The target is a bacterial DNA-binding transcriptional regulator with an XRE-family helix-turn-helix domain. Its site combines a helix near the N-terminus with helices and loops toward the C-terminus, presenting a mix of charged and nonpolar side chains to the binder, an antibody Fv.

Target sequence: MAEVFGKRVREVRHERGWTQEQLAFEAGVKRAYLSEVENGQRNVSLDVVEKLAKALGVGPEALVAE

Starting design: VH: QVQLQESGPGLVKPSQTLSLTCTVSGYSKKPVYTWNWIRQHPGKGLEWIGYIFSKTFIAYNPSLKSRVTISRDTSKNQFSLKLSSVTAADTAVYYCARFSGSKHYWGQGTLVTVSS VL: DVVMTQSPLSLPVTLGQPASISCRSSQSLGPKYFKNFLEWFQQRPGQSPRLLIYGVSKRASGVPDRFSGSGSGTDFTLKISRVEAEDVGVYYCYQAFVSEYTFGQGTKLEIK

Modelled complex:
């Protein structure tokens, strides 16, 4: 879960042309935390899933669906 | 096994609010679902209305967004659709559906007719 | 909005012959790592829709192997290798990549 979620976040962020700083700002999370999430080093709460999905303009299934 | 059933009035007058409830039964452990409303006009295709994922994450079809509200009552295992200011063009079969990855569950659909 | 465009909209087929339905999206649906975003639904006459294919090419539980999906980027295809009488109905492609989900117009499959 954590590795797949982090990879999906990074790929969608790259498609938007955003840096980690830009996504972190838009999602309201710390850049260092986002870096750990993208590298699969964190299990994320539903709150973080929502923040990232909203910032990236994708549905929640895009990030969490198996 | 999860089952979904739509309920609400089958006849609604123009300018009123269409109100439907989806009752969910069966075992559900995971919080990661989208709870959807979809409609199908007579002889036409499927039109997605919107979903609720959480109290703070709701998405709507842009063409309906100004008139639609979707809400969920987890204590009653229900989620609801309100569509305001209806006209005859809102006559359709309305489906509720739970979507998650490779498993989707649909209600049987309920016809709502908007007529004087 | 992501627009999903199906072709053909009406598909008469002889029993036992193959059928093919095309779906085109107005934007990429996250190709390499996000194949869960393009799905196909089947709606038999008088029934609710059911999931046939998810992730572009994965068959849902209970779906016969005569159904297959393929595609990438913006172009996707549903194929039925040998049409059976029970396959009559309307087929929809569907995207769940962006936050506002969308269906294609539907393709009505009929037996000649």
């Amino acid at each position: 879960m954590a590795e797949v979620f982090g990879k999906r976040v990074r790929e969608v962020r790259h498609e938007r042309g955003w840096t980690q700083e830009q996504l972190a700002f838009e999602a309201g999370v710390k850049r260092a935390y986002l870096s750990e999430v993208e590298n699969g080093q964190r299990n994320v709460s539903l709150d973080v899933v929502e923040k990232l999905a909203k910032a990236l303009g994708v549905g929640p299934e895009a990030l969490v669906a198996e | 096994q999860v089952q979904l059933q739509e309920s609400g009035p089958g006849l609604v007058k123009p300018s009123q609010t269409l109100s439907l409830t989806c009752t969910v039964s069966g075992y559900s452990k995971k919080p990661v679902y989208t709870w959807n409303w979809i409609r199908q006009h007579p002889g036409k295709g499927l039109e997605w209305i919107g979903y609720i994922f959480s109290k703070t994450f709701i998405a709507y079809n842009p063409s309906l967004k100004s008139r639609v509200t979707i809400s969920r009552d987890t204590s009653k295992n229900q989620f609801s659709l309100k569509l305001s200011s209806v006209t005859a063009a809102d006559t359709a079969v309305y489906y509720c559906a739970r979507f998650s990855g490779s498993k989707h569950y649909w209600g049987q659909g309920t016809l709502v007719t908007v007529s004087s | 909005d992501v627009v999903m465009t199906q072709s053909p909209l009406s598909l008469p087929v002889t029993l036992g012959q193959p059928a093919s339905i095309s779906c085109r999206s107005s934007q990429s649906l996250g190709p390499k790592y996000f194949k869960n975003f393009l799905e196909w639904f089947q709606q038999r006459p008088g029934q609710s829709p059911r999931l046939l294919i998810y992730g572009v090419s994965k068959r849902a539980s209970g779906v016969p192997d005569r159904f297959s999906g393929s595609g990438s980027g913006t172009d996707f295809t549903l194929k039925i290798s040998r049409v059976e009488a029970e396959d009559v109905g309307v087929y929809y492609c569907y995207q769940a990549f962006v936050s506002e989900y969308t269906f294609g117009q539907g393709t009505k499959l009929e037996i000649k």

Nothing here is measured; all structures and effects on binding are predicted. Numbering runs sequentially along each chain. Binder residues are marked VH or VL, and unmarked residues belong to the target. Each variant is compared with its parent, the best design so far.

Two changes are made to the starting design, VH Thr34Ile and VH Gly101Lys, and the predicted outcome is a decline in binding. In CDR-H1, the threonine rests against Pro60 and Glu61 and hydrogen-bonds to the glutamate. Isoleucine keeps the packing but has no hydroxyl for that bond. The lysine, in CDR-H3, reaches Glu66, apparently without making up the loss.

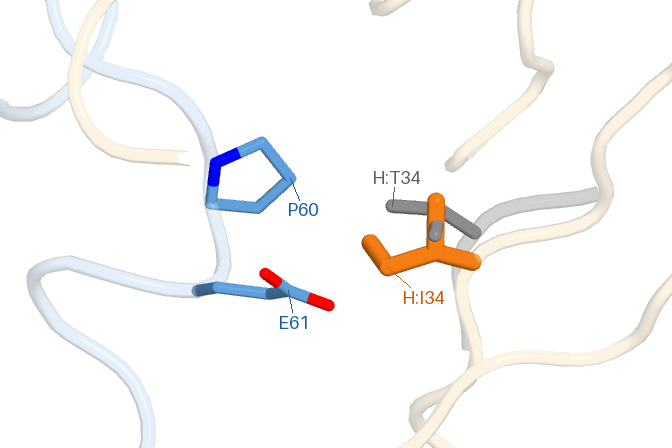
VH Thr34Ile beside Pro60 and Glu61, with the old side chain in gray, the new one in orange and target residues in blue. In every panel, a dashed line is a polar contact in that particular model; the description keeps to bonds found in a majority of the models.

Applied together, VH Phe53Leu and VL Phe37Tyr are predicted to be detrimental to binding. The leucine in CDR-H2 still meets Leu46, Glu50 and Pro60, and the tyrosine in CDR-L1 still meets Ala62. Leucine may cover its patch less fully than a ring does, but the contacts give no clear explanation.

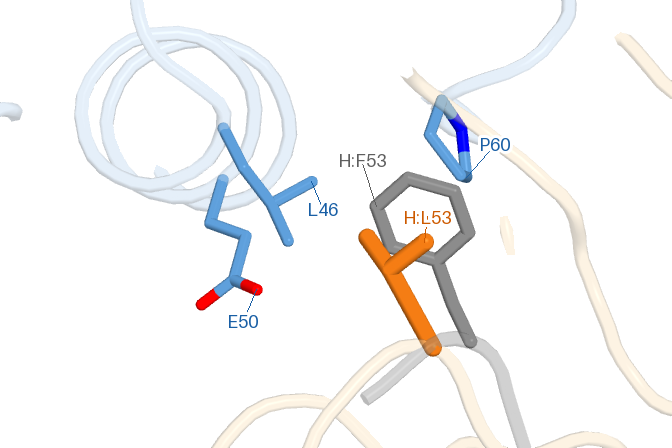
VH Phe53Leu with Leu46, Glu50 and Pro60.

In terms of predicted binding, VH Phe57Tyr with VL Tyr101Arg is a step backward from the parent. The new CDR-H2 tyrosine keeps the ring's contacts with Glu50, Ala53, Lys54 and Pro60 and adds a hydrogen bond to the Val58 backbone. In CDR-L3, arginine replaces a hydrogen bond to Glu61 with a salt bridge. However, VH Thr34 and VH Tyr51 both come off Pro60, so the polar gains may cost nonpolar packing.

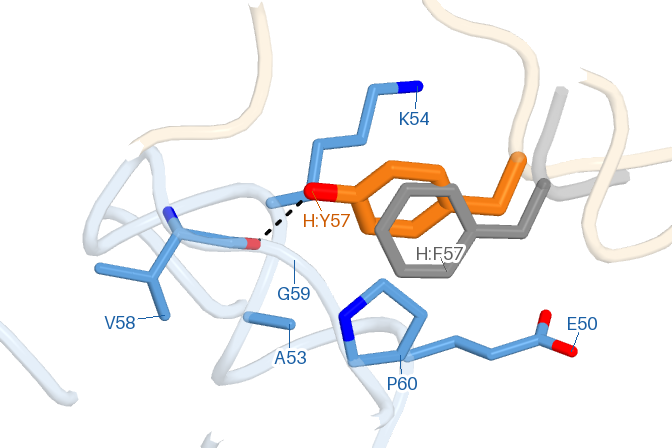
VH Phe57Tyr among Glu50, Ala53, Lys54, Val58 and Pro60.

The next variant modeled is VH Phe57Met with VL Tyr33Leu, and it appears to impair binding. Methionine touches the same residues as the phenylalanine, and the CDR-L1 leucine stays against Glu11. Both mutations remove a flat, rigid ring, which could matter, though the retained contacts leave the cause open.

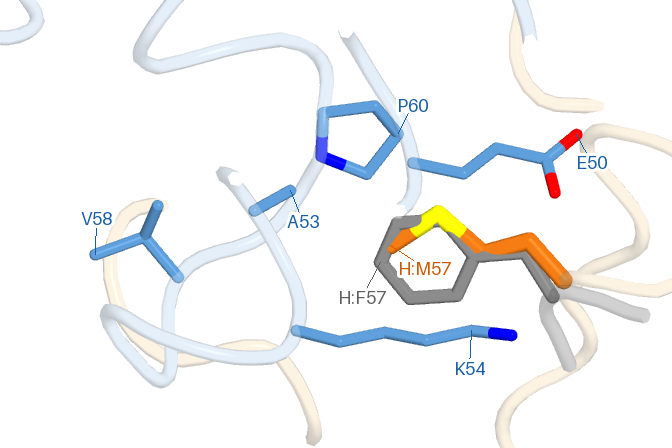
VH Phe57Met with Glu50, Ala53, Lys54 and Pro60.

With VH Phe53Val and VH Phe57Arg, the complex is predicted to form far less readily. The binder cannot be placed reliably, so its new contacts are unknown. In the parent both rings lie against Pro60 and Glu50, and a short valine and a charged arginine plausibly fail to replace that nonpolar cover.

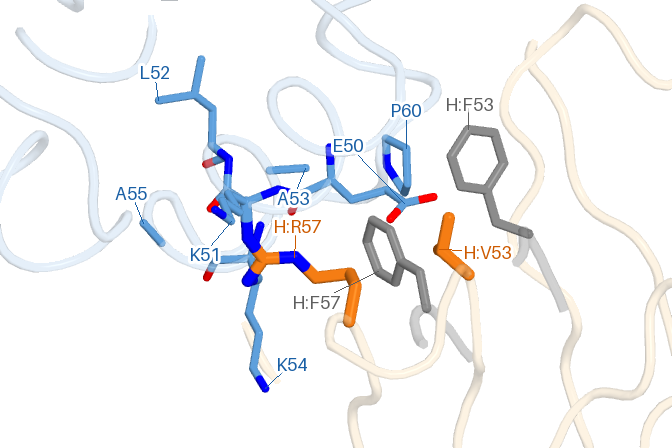
VH Phe53Val and VH Phe57Arg, shown with Glu50, Ala53, Lys54 and Pro60.

Combining VH Phe57Tyr with VL Phe34Tyr probably impairs binding, according to the prediction. The VH tyrosine again bonds to the Val58 backbone and also gains a backbone hydrogen bond to Glu50, while the VL ring remains on Arg8 and Glu11. No lost contact explains the decline. One possibility is that taking the added hydroxyls out of water costs more than the bonds return.

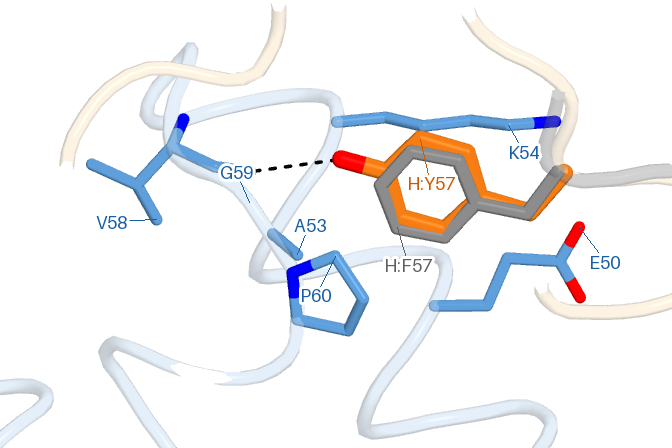
VH Phe57Tyr near Glu50, Lys54, Val58 and Pro60.

The binder next receives VH Thr34Tyr and VL Tyr33His, and the computed outcome is a steep decline in binding. No dependable model of the complex emerges. Tyrosine may be too bulky for the threonine's place against Pro60 and Glu61, but the histidine, which replaces a ring resting on Glu11, could also contribute.

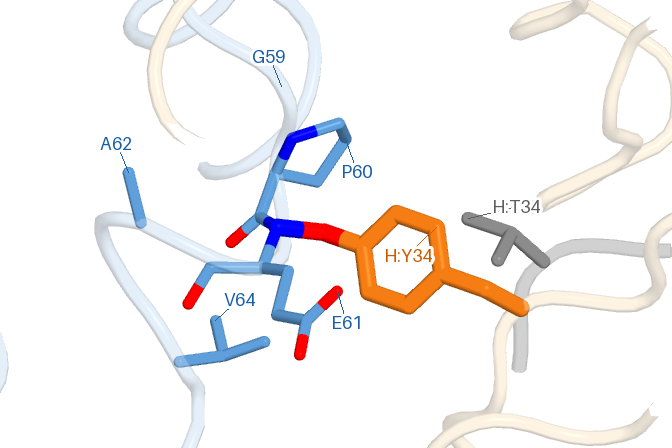
VH Thr34Tyr, shown with Pro60, Glu61 and Val64.

Applied to this binder, VH Tyr51Phe and VL Pro31Leu are predicted to be beneficial for binding. The CDR-L1 proline only grazes Glu15, whereas leucine lies along Glu11, Val12 and Glu15 of the N-terminal helix. The VH phenylalanine largely withdraws from Pro60 as VH Val32 gains contact there, and VL Phe97 loses its hold on Val58 and Gly59. Leucine's longer nonpolar reach is a plausible source of the gain, although neither mutation is tested alone. Both are carried forward in the new parent.

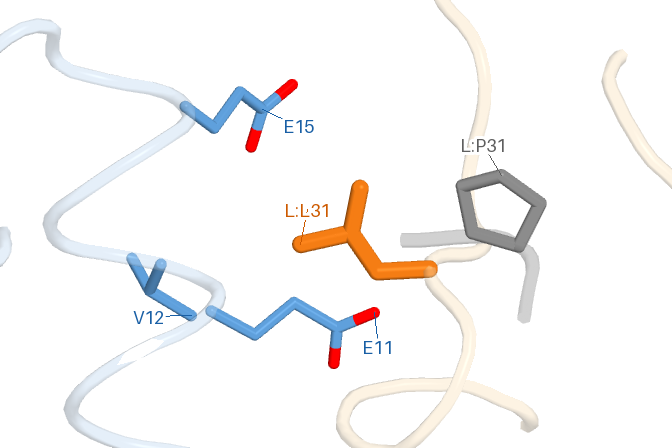
VL Pro31Leu with Glu11, Val12 and Glu15.

For predicted binding, VL Ser99Tyr with VL Tyr101Phe is a large step backward from this parent. The serine's backbone-to-backbone hydrogen bond with Gly57 disappears, and phenylalanine lacks the hydroxyl that bonded to Glu61. VH Thr34 lets go of Glu61 too. Leaving that carboxylate without these partners is likely costly, even though VL Phe97 regains contacts.

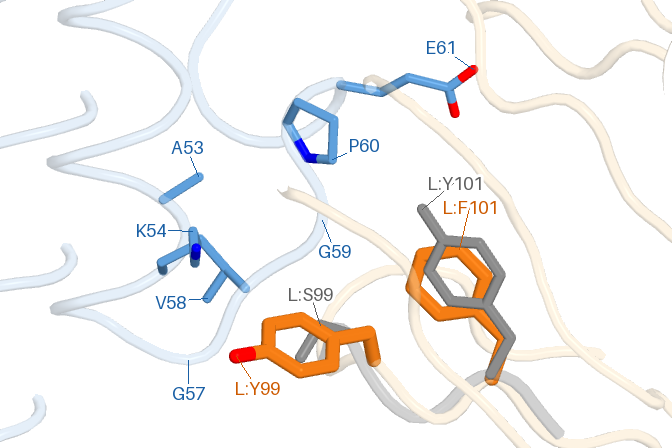
VL Ser99Tyr and VL Tyr101Phe by the stretch from Gly57 to Glu61.

Modeled next is VH Phe57Val with VL Phe34Gly, which appears to impair binding severely. Valine keeps Glu50 but no longer reaches Ala53, Lys54 or Pro60. Glycine makes no lasting contact where the parent's ring touches Arg8, Val12, Val58, Ala62 and Leu63. Stripping packing from two areas at once probably explains the size of the drop.

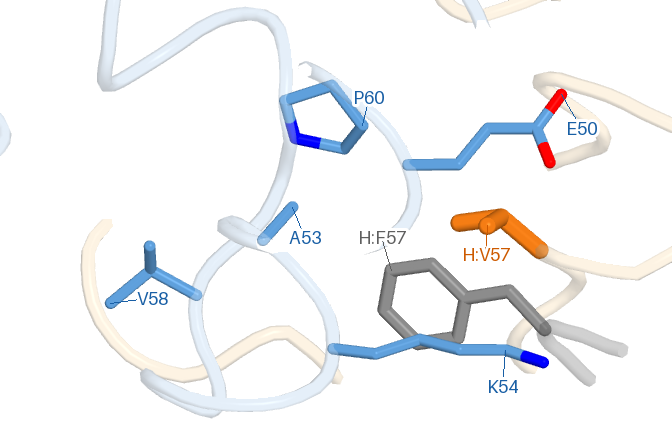
VH Phe57Val with Glu50, Ala53, Lys54 and Pro60.

After VH Val32Leu and VL Leu31Ile, the complex is expected to form less readily. The CDR-H1 valine touches Leu46, Pro60, Glu61 and Val64, but the larger leucine retains only Leu46, suggesting a poorer fit. Isoleucine preserves the contacts on the N-terminal helix. Elsewhere, VL Ser99 loses its backbone bond with Gly57 while VL Phe97 recovers one with Gly59.

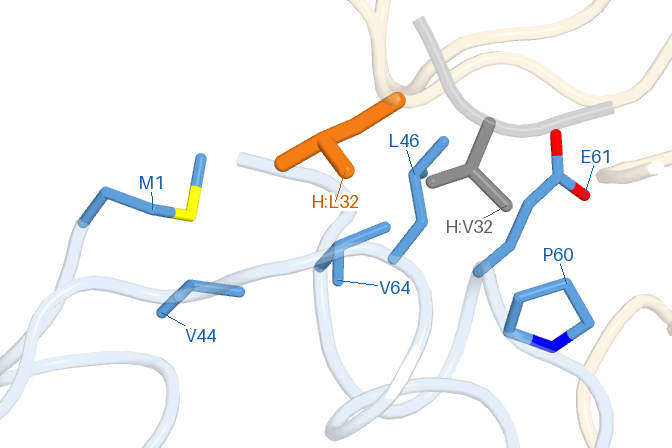
VH Val32Leu among Leu46, Pro60, Glu61 and Val64.

As modeled, VH Ser54Arg with VH Thr56Lys probably improves binding. In the parent, both small CDR-H2 residues hydrogen-bond to Glu50. Arginine now lies against Leu46 and Glu50 and forms salt bridges with Asp47 and Glu50. The lysine makes backbone hydrogen bonds to Glu50 and Lys54, and its neighbors VH Lys55 and VH Phe57 gain backbone bonds to Glu50. Long, positive side chains seem to suit this acidic helix face, and the variant becomes the parent.

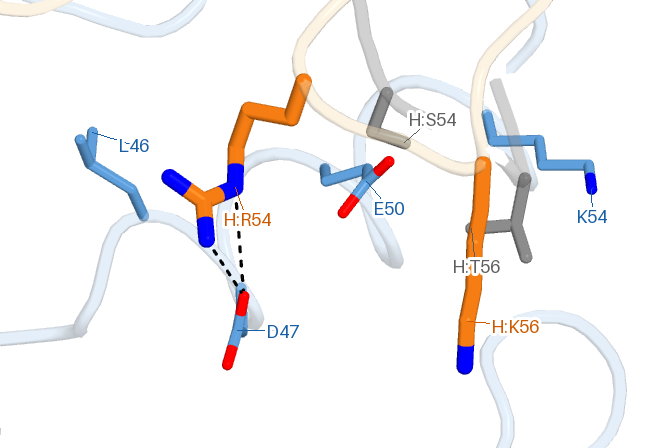
VH Ser54Arg and VH Thr56Lys with Leu46, Asp47, Glu50 and Lys54.

The mutations VH Arg54Ile and VL Leu31Asp are introduced, and the predicted result is a decline in binding. Isoleucine still touches Leu46 and Glu50 but cannot form the salt bridges. Aspartate gives up the leucine's packing and puts a negative charge near Glu11. Lost attraction and new repulsion may both contribute.

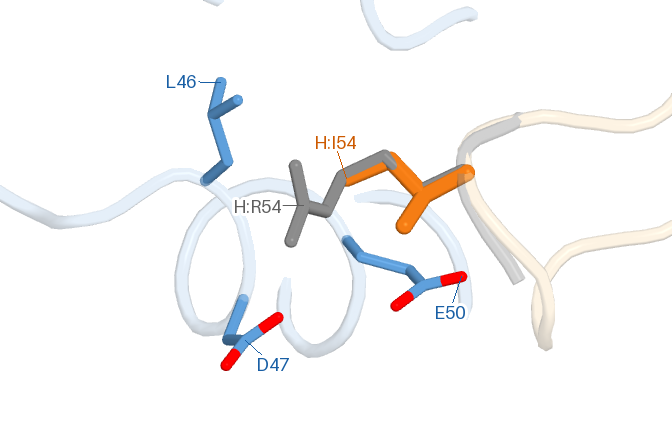
VH Arg54Ile beside Leu46, Asp47 and Glu50.

Applied to the parent, VH Phe57Ile and VL Tyr101Thr are predicted to be strongly detrimental to binding. Isoleucine holds Glu50 and Lys54 but misses Ala53, Val58 and Pro60, while threonine seems too short to reach Gly59 and Glu61. The binder also shifts on the target, consistent with these rings helping to position it.

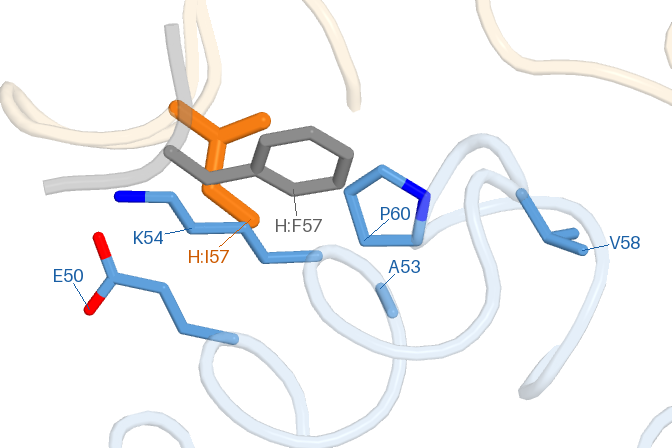
VH Phe57Ile with Glu50, Ala53, Lys54, Val58 and Pro60.

In computed binding, VH Phe57Val with VH Ser102Ile falls far behind the parent. Valine loses the ring's packing and makes only a backbone hydrogen bond to Lys54. The CDR-H3 serine merely brushes Glu66, and isoleucine finds no stable contact, so the missing ring is the likelier cause.

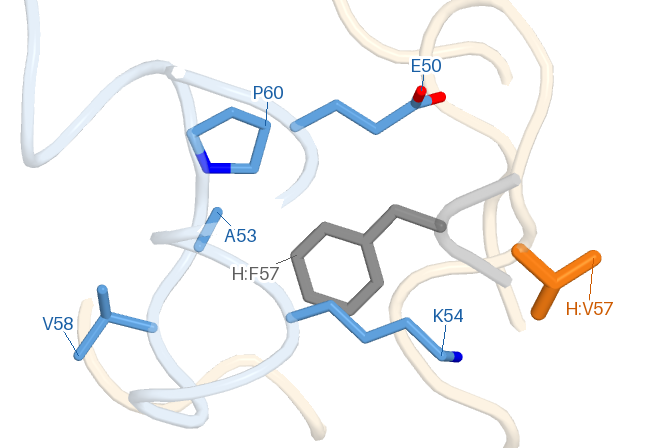
VH Phe57Val near Glu50, Lys54, Val58 and Pro60.

Here the model carries VH Ser102Gly and VL Ser99Lys, which appear to leave binding about the same. Glycine gives up only a marginal contact with Glu66. Lysine loses the packing on Val58 but keeps the backbone-to-backbone bond with Gly57, which may matter more here than the side chain. The parent is retained.

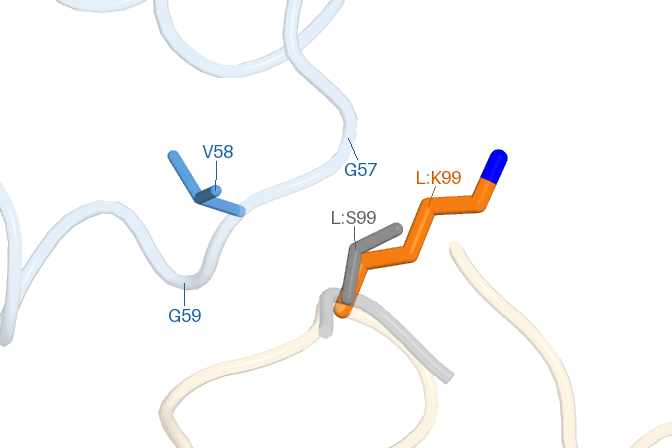
VL Ser99Lys beside Gly57, Val58 and Gly59.

With VH Ser100Gly and VH Gly101Asn, the complex is predicted to form about as readily as before. Both original CDR-H3 residues only skim the target, as does the new glycine. Asparagine settles against Glu61 and Glu66 and bonds to the Val64 backbone, while VH Phe57 loses its packing on Glu50. These changes may offset each other, and neither mutation is kept.

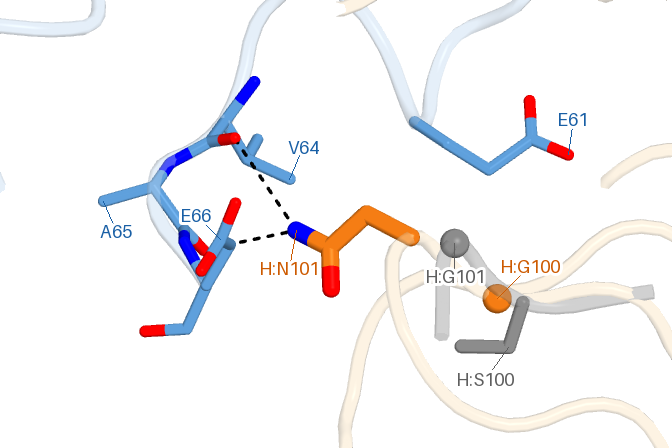
VH Ser100Gly and VH Gly101Asn with Glu61, Val64, Ala65 and Glu66.

The best design overall carries VH Tyr51Phe, VH Ser54Arg, VH Thr56Lys and VL Pro31Leu. It is predicted to bind far better than the starting design, and its interface is modeled with confidence.

Final design: VH: QVQLQESGPGLVKPSQTLSLTCTVSGYSKKPVYTWNWIRQHPGKGLEWIGFIFRKKFIAYNPSLKSRVTISRDTSKNQFSLKLSSVTAADTAVYYCARFSGSKHYWGQGTLVTVSS VL: DVVMTQSPLSLPVTLGQPASISCRSSQSLGLKYFKNFLEWFQQRPGQSPRLLIYGVSKRASGVPDRFSGSGSGTDFTLKISRVEAEDVGVYYCYQAFVSEYTFGQGTKLEIK

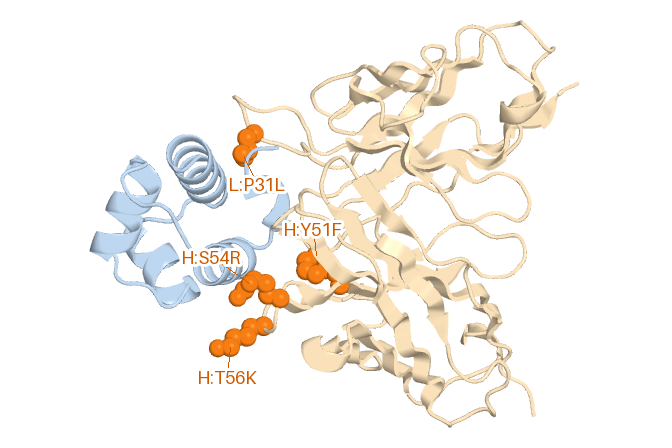
The whole final complex, with the target in pale blue, the binder in pale orange and the mutated side chains as orange spheres.

For this target, the predictions favor phenylalanines at VH 53 and VH 57 to cover the surface between Glu50 and Pro60, with compact side chains at VH 32 and VH 34 beside Pro60 and Glu61. They favor a tyrosine at VL 101 to hydrogen-bond with Glu61, and a residue at VL 99 that preserves the backbone pairing with Gly57. The helix bearing Asp47 and Glu50 is best served by arginine at VH 54 together with lysine at VH 56, and the N-terminal helix by leucine at VL 31 alongside phenylalanine at VL 34.

Since the mutations come in pairs, preferences at single positions are inferences. With that limit, the predictions argue against replacing the CDR-H2 phenylalanines, crowding Pro60, removing the hydroxyl partners of Glu61 or placing a negative charge beside Glu11.